Designing a minibinder against a DP-EP family protein

The binder covers a surface built mostly from strands on a DP-EP family protein from Luteibacter anthropi. Hydrophobic and polar side chains share this face, and the neighbouring loops carry charges of both signs.

Target sequence: MSHIEVTLTVVETGSVHATQGFRKTRDEKYHYKFDPEIVNVTECNTTVRYQLVKECSQKGYTVANLYATPNTQLSEPTVGECGSYIEVTHSNTHQCLLSVLVTVNDSEKGLAQCDPQMTNDPPPGGF

The starting minibinder, 71 residues long: ESLYKRVVRRLVNSYLAKGYSFMDTYRILRKRVDPNDPNIIVLRLDGRPYRMEKRDFHRYMVEIQLELAAQ

Every structure and outcome here is a computational prediction, and none has been tested in the laboratory.

At the outset, the binder's second helix lies against target I38, Q95 to L97 and T119. Its third helix runs along target L97 to S99 and reaches the loop holding target R23 and K24. Each step makes one or two swaps in the incumbent, the best design so far. Swapped residues always belong to the binder.

Step 1. V62→I enlarges a valine in the third helix that rests on target L97, L98 and S99. Computed binding goes down, and the starting design stays. Isoleucine touches the same three residues, so its extra methyl group may add bulk where valine already fits.

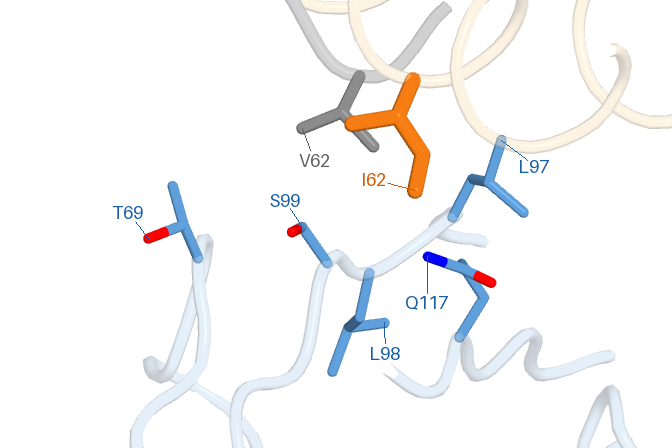
V62→I beside target T69, L97, L98 and S99, with the old side chain gray, the new one orange and target residues blue. Here and below, any dashes link polar atoms that lie close in one sampled model; the text goes by what most predictions agree on, which may be fewer bonds.

Step 2. N13→E changes a first-helix residue with no lasting target contact. H58→I replaces a third-helix histidine that touches target L97 and Q117 and hydrogen bonds to the backbone of target L98. The pair is predicted to be helpful, and both swaps enter the incumbent. E13 stays clear of the target, while I58 lies against target S99 and Q117. Binder R55 and R59 move away from target R23 and R26, respectively. The helix may be settling into a better position, though neither swap can be credited alone.

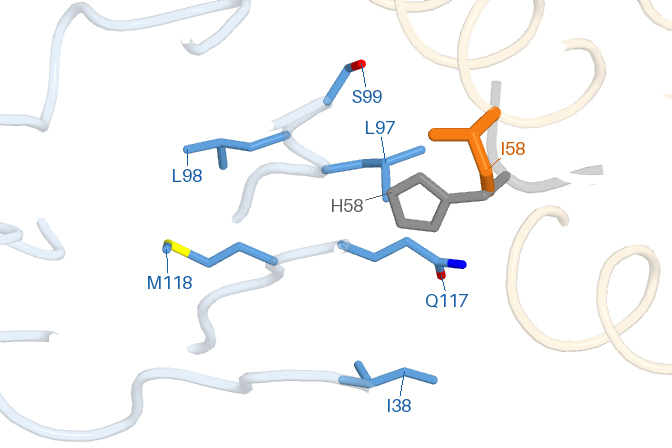
H58→I among target L97, L98, S99 and Q117.

Step 3. R55→Q and V62→L both alter the third helix. R55 forms a salt bridge with target D115, hydrogen bonds to the backbone of target K24 and leans on target R26 despite their like charges. V62 touches target T69 and L97 to S99. Computed binding goes down sharply, and both swaps are dropped. The variant has no reliable placement on the target. Losing the arginine's polar bonds could be responsible, as could leucine's different branching.

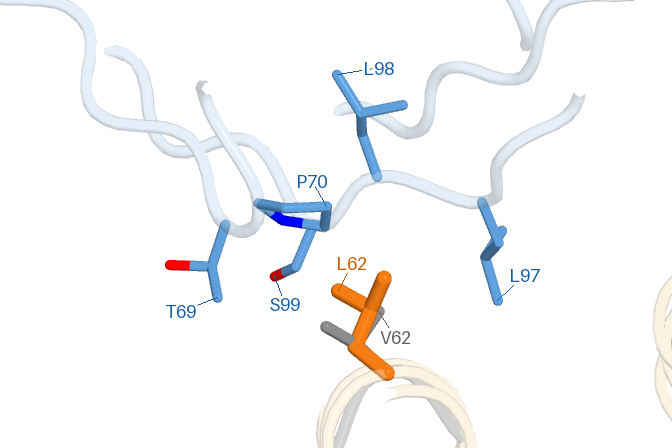
V62→L overlaid on the incumbent's pose, near target T69, P70 and L97 to S99.

Step 4. R55→E, on its own, reverses the charge of the residue that links target K24 and D115. This is predicted to be very harmful, so arginine stays. Glutamate finds a salt bridge with target R23 but gives up all of the arginine's contacts. It cannot donate a hydrogen bond to a backbone carbonyl and should repel aspartate, which probably outweighs the new pairing.

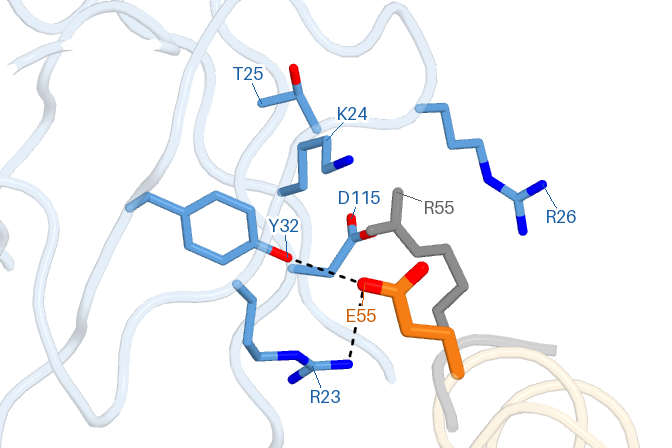
R55→E with target R23, K24, R26 and D115.

Step 5. R27→I replaces a second-helix arginine paired with target D121, and N39→D puts a charge on a loop residue touching target R23. Computed binding goes down, leaving the incumbent in place. D39 makes a salt bridge with target R23, but I27 has no steady partner, and binder K54 loses its bridge to target E37. One new ion pair apparently fails to repay these losses.

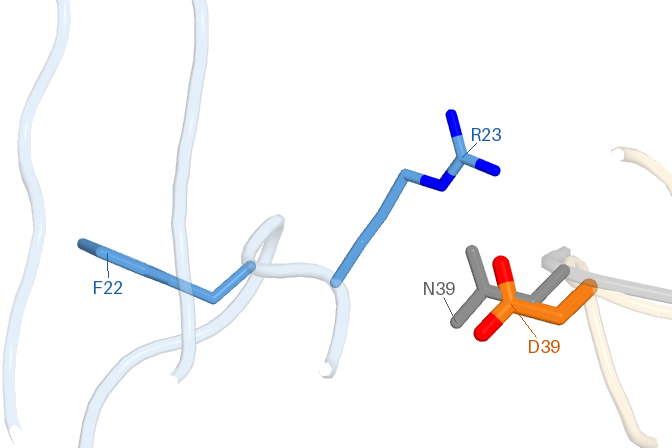
N39→D next to target F22 and R23.

Step 6. L66→F puts an aromatic ring in place of a third-helix leucine that only grazes target T69 and P70. The swap is predicted to be harmful and is set aside. The ring finds no lasting contact, and binder I58 comes off target S99. The larger side chain may disturb how the helix sits while offering nothing in return.

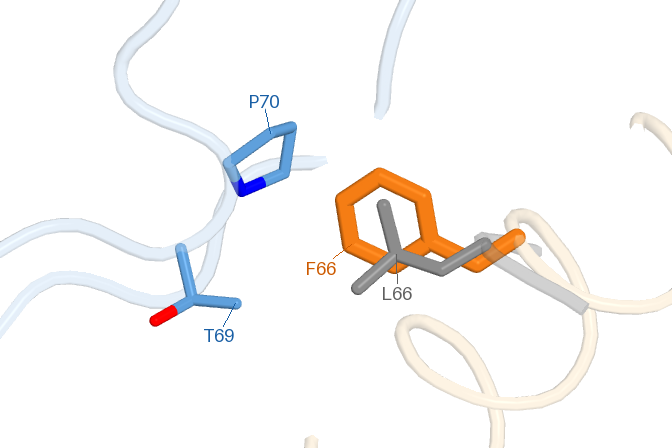
L66→F near target T69 and P70.

Step 7. M61→F changes a third-helix methionine that just brushes target L97. Computed binding goes down, so methionine remains. Phenylalanine does settle against target L97, but binder N39 leaves target R23, binder I58 leaves target S99, and binder R59 approaches the like charge of target R26. A local gain seems to cost fit elsewhere.

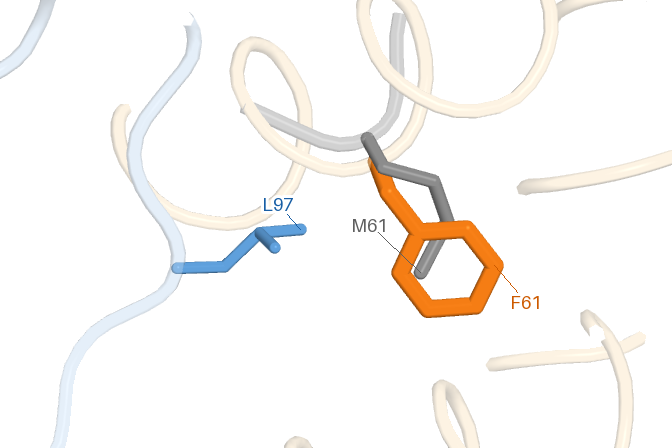
M61→F beside target L97.

Step 8. M23→P replaces a second-helix methionine spanning target Q95, C96, L97 and T119. With it, R55→S shortens the side chain that reaches target K24 and D115. The combination is predicted to be very harmful and is discarded. No dependable bound arrangement emerges. Proline offers less packing surface and can strain a helix, while serine lacks arginine's reach and charge, so either could be the cause.

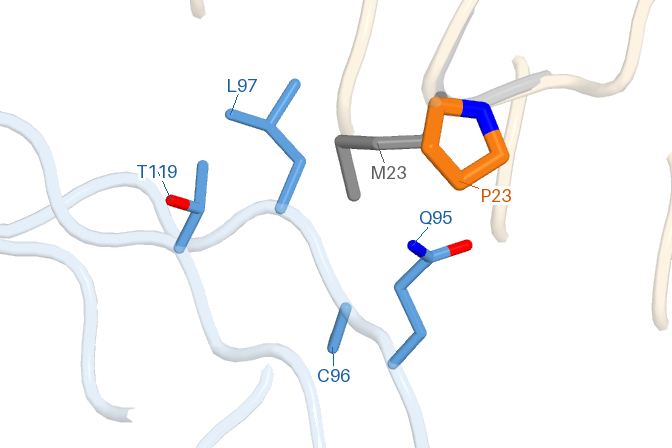
M23→P overlaid on the incumbent's pose, with target Q95, C96, L97 and T119.

Step 9. Y26→R exchanges a second-helix tyrosine that lies on target L97 and hydrogen bonds to target Q117. Computed binding goes down steeply, and tyrosine is retained. The binder can no longer be placed with confidence. Because this swap comes alone, it points directly at position 26: a flexible, charged side chain is probably a poor substitute for a ring covering a leucine.

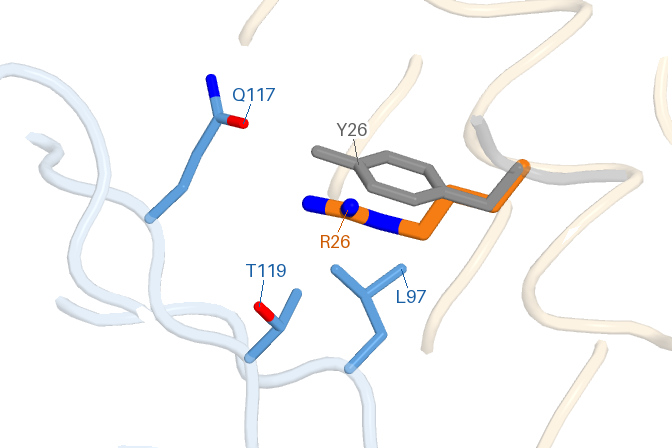
Y26→R overlaid on the incumbent's pose, with target L97, Q117 and T119.

Step 10. R30→Q shortens a second-helix residue resting on target I38. Q65→G removes a third-helix side chain that touches target C96 and L97 and hydrogen bonds to the latter's backbone. Together they are predicted to be very harmful, and neither is kept. The binder's position becomes uncertain. Glycine both forfeits the hydrogen bond and tends to loosen helices, a plausible cause, although the swap at 30 may contribute.

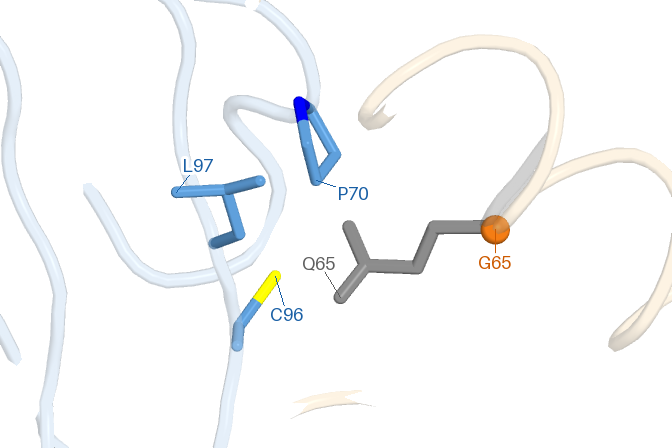
Q65→G overlaid on the incumbent's pose, near target P70, C96 and L97.

Step 11. Y26→R and R30→P change neighbouring turns of the second helix, where the tyrosine meets target L97 and Q117 and the arginine meets target I38. Computed binding goes far down, and the incumbent holds. Again there is no trustworthy pose. Y26→R was enough for that in step 9, so any further cost of a proline within the helix cannot be judged.

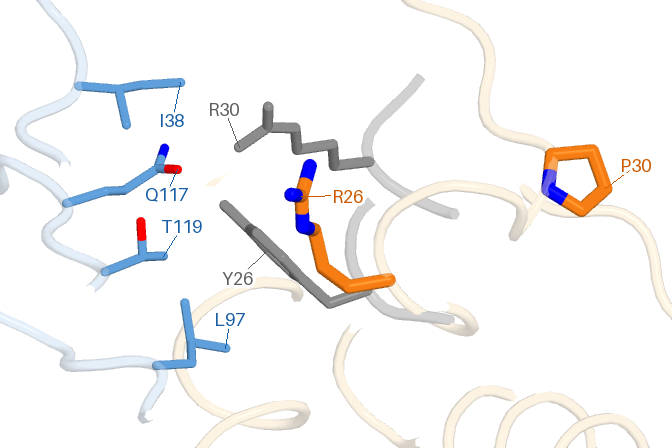
Y26→R and R30→P overlaid on the incumbent's pose, with target I38, L97, Q117 and T119.

Step 12. L3→E changes a first-helix residue with no regular target partner, and M23→L changes the one covering target Q95, C96, L97 and T119. Computed binding goes up, making this the incumbent. E3 remains off the interface and L23 keeps the methionine's partners, so the contacts do not explain the gain. The less flexible leucine may suit the site, or glutamate may suit the binder's own surface.

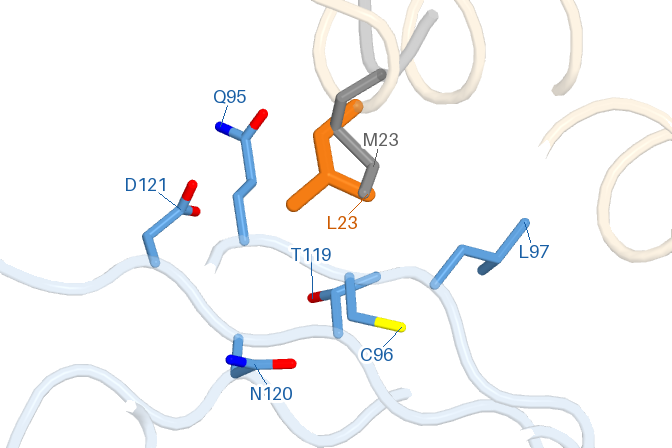
M23→L against target Q95, C96, L97 and T119.

Step 13. K54→R keeps the positive charge of a third-helix lysine that now hardly reaches target E37. The swap is predicted to be helpful and is carried forward. R54 hydrogen bonds to target Q117 and lies against target R23, which also gains a hydrogen bond from binder N39. Arginine's flat guanidinium group can stack and donate several hydrogen bonds, which likely offsets the nearby like charge.

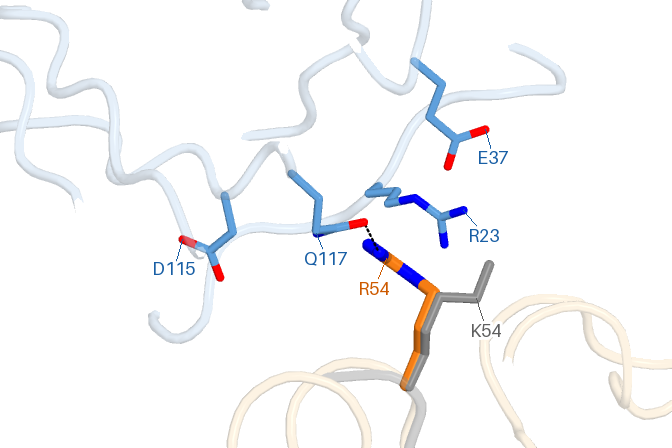
K54→R among target R23, E37, D115 and Q117.

Step 14. L23→M restores methionine where leucine covers target Q95 to L97 and T119, while N36→D alters a loop residue with no persistent target contact. Computed binding goes down, and the incumbent is unchanged. M23 has the same partners and D36 gains none, but binder R27 loses a hydrogen bond to target N40. This fits a preference for leucine at 23, though the added negative charge could also matter.

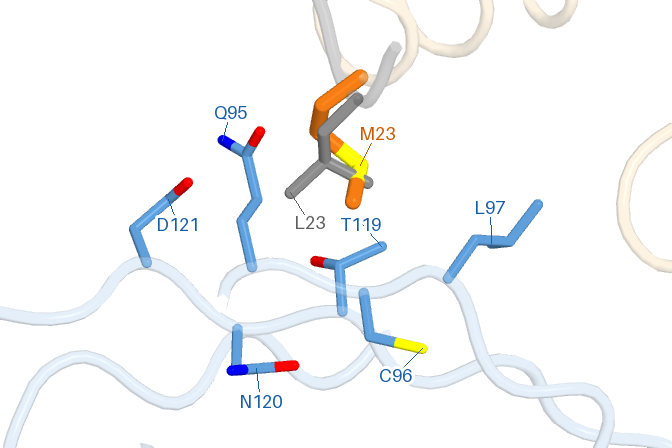
L23→M with target Q95, C96, L97 and T119.

Step 15. L23→M, on that same patch, now comes with L45→Y, in a first-strand position that makes no steady target contact. This pairing is predicted to be very harmful and is dropped. Neither position changes partners, yet binder R27, R54 and R55 lose their links to target N40, Q117 and D115, respectively. The larger fall than in step 14 suggests that tyrosine disturbs the binder's own packing and shifts the interface indirectly.

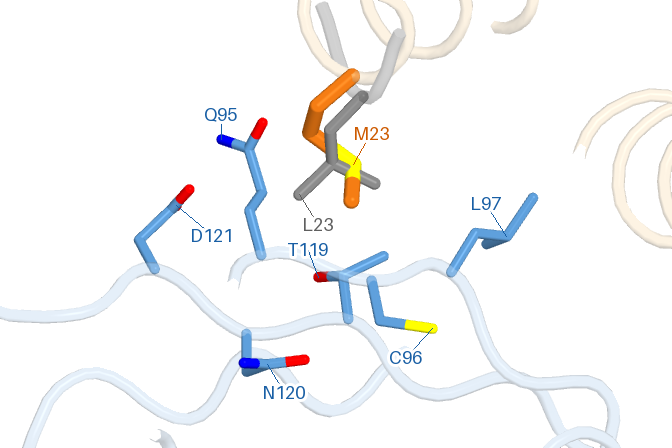
L23→M beside target Q95 to L97 and T119 to D121.

Step 16. Y26→L replaces the ring now lying on target L97 and T119, and R27→M replaces the arginine bonded to target N40 and D121. Computed binding goes down greatly, so both original residues stay. The variant has no convincing docked position. Hydrophobic character alone seems insufficient here, since leucine lacks the ring's breadth and methionine cannot form a salt bridge, but their effects are not separated.

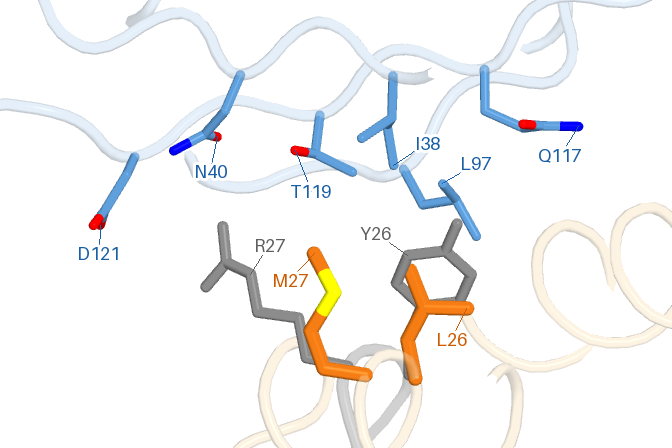
Y26→L and R27→M overlaid on the incumbent's pose, with target N40, L97, T119 and D121.

Step 17. V62→I repeats the swap of step 1, in an incumbent whose valine touches target T69 and L97. This time computed binding goes up, and isoleucine is adopted. It lies against target L97, L98 and S99. In the starting design valine already reached all three, whereas here the extra methyl group appears to recover packing lost as the binder changed.

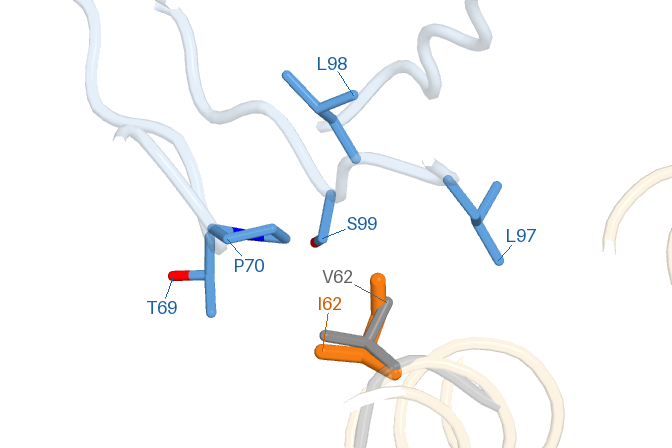
V62→I near target T69, P70, L97, L98 and S99.

Step 18. F22→E puts an acid in place of a second-helix ring on target L97, and R55→K substitutes lysine for the arginine held by target K24 and D115. The two are predicted to be very harmful, and the incumbent stands. No bound pose can be assigned reliably. A carboxylate against leucine is probably costly, and lysine may be unable to reproduce arginine's bonds, but the blame cannot be divided.

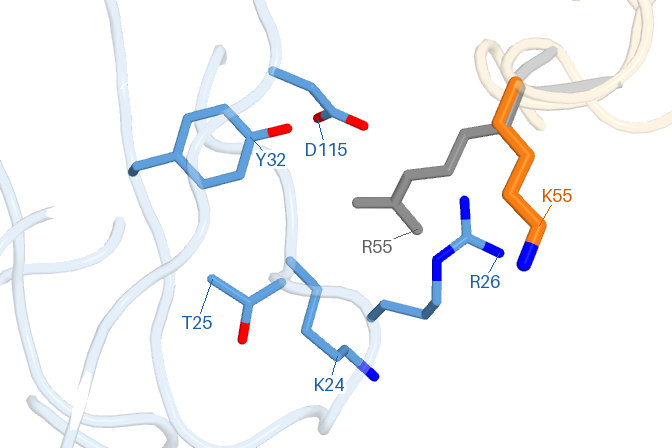
R55→K overlaid on the incumbent's pose, with target K24, R26 and D115.

The best design overall is the one from step 17, which carries L3→E, N13→E, M23→L, K54→R, H58→I and V62→I. Its computed binding is far better than that of the start, and its interface is predicted with confidence.

Final sequence: ESEYKRVVRRLVESYLAKGYSFLDTYRILRKRVDPNDPNIIVLRLDGRPYRMERRDFIRYMIEIQLELAAQ

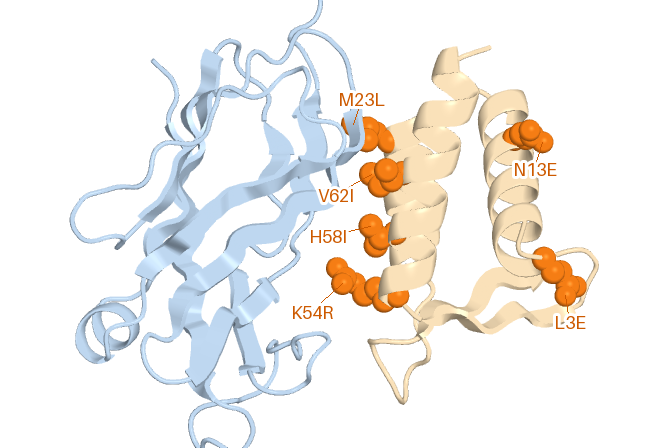
The whole final complex, with the target pale blue, the binder pale orange and side chains that differ from the start as orange spheres.

The predictions favor a binder that surrounds target L97 and its neighbours with hydrophobic side chains from two helices: rings at binder positions 22 and 26, leucine at 23 and a beta-branched residue at 62. Whether valine or isoleucine does better at 62 depends on the rest of the design. Binder I58 extends the packing to target Q117, and binder Q65 bonds to the backbone of target L97. Support for the choices at 22, 23, 58 and 65 comes only from paired swaps.

Around this centre, the predictions favor arginines with specific partners: binder R27 for target N40 and D121, binder R54 for target E37 and Q117, and binder R55 for target D115 and the K24 backbone. They argue against arginine at binder position 26, an acid at 55, and phenylalanine at 61 or 66. Less directly, they also disfavor a charge at 22, proline or glycine in the contacting helices, and extra bulk at 45, even though that position has no steady contact with the target.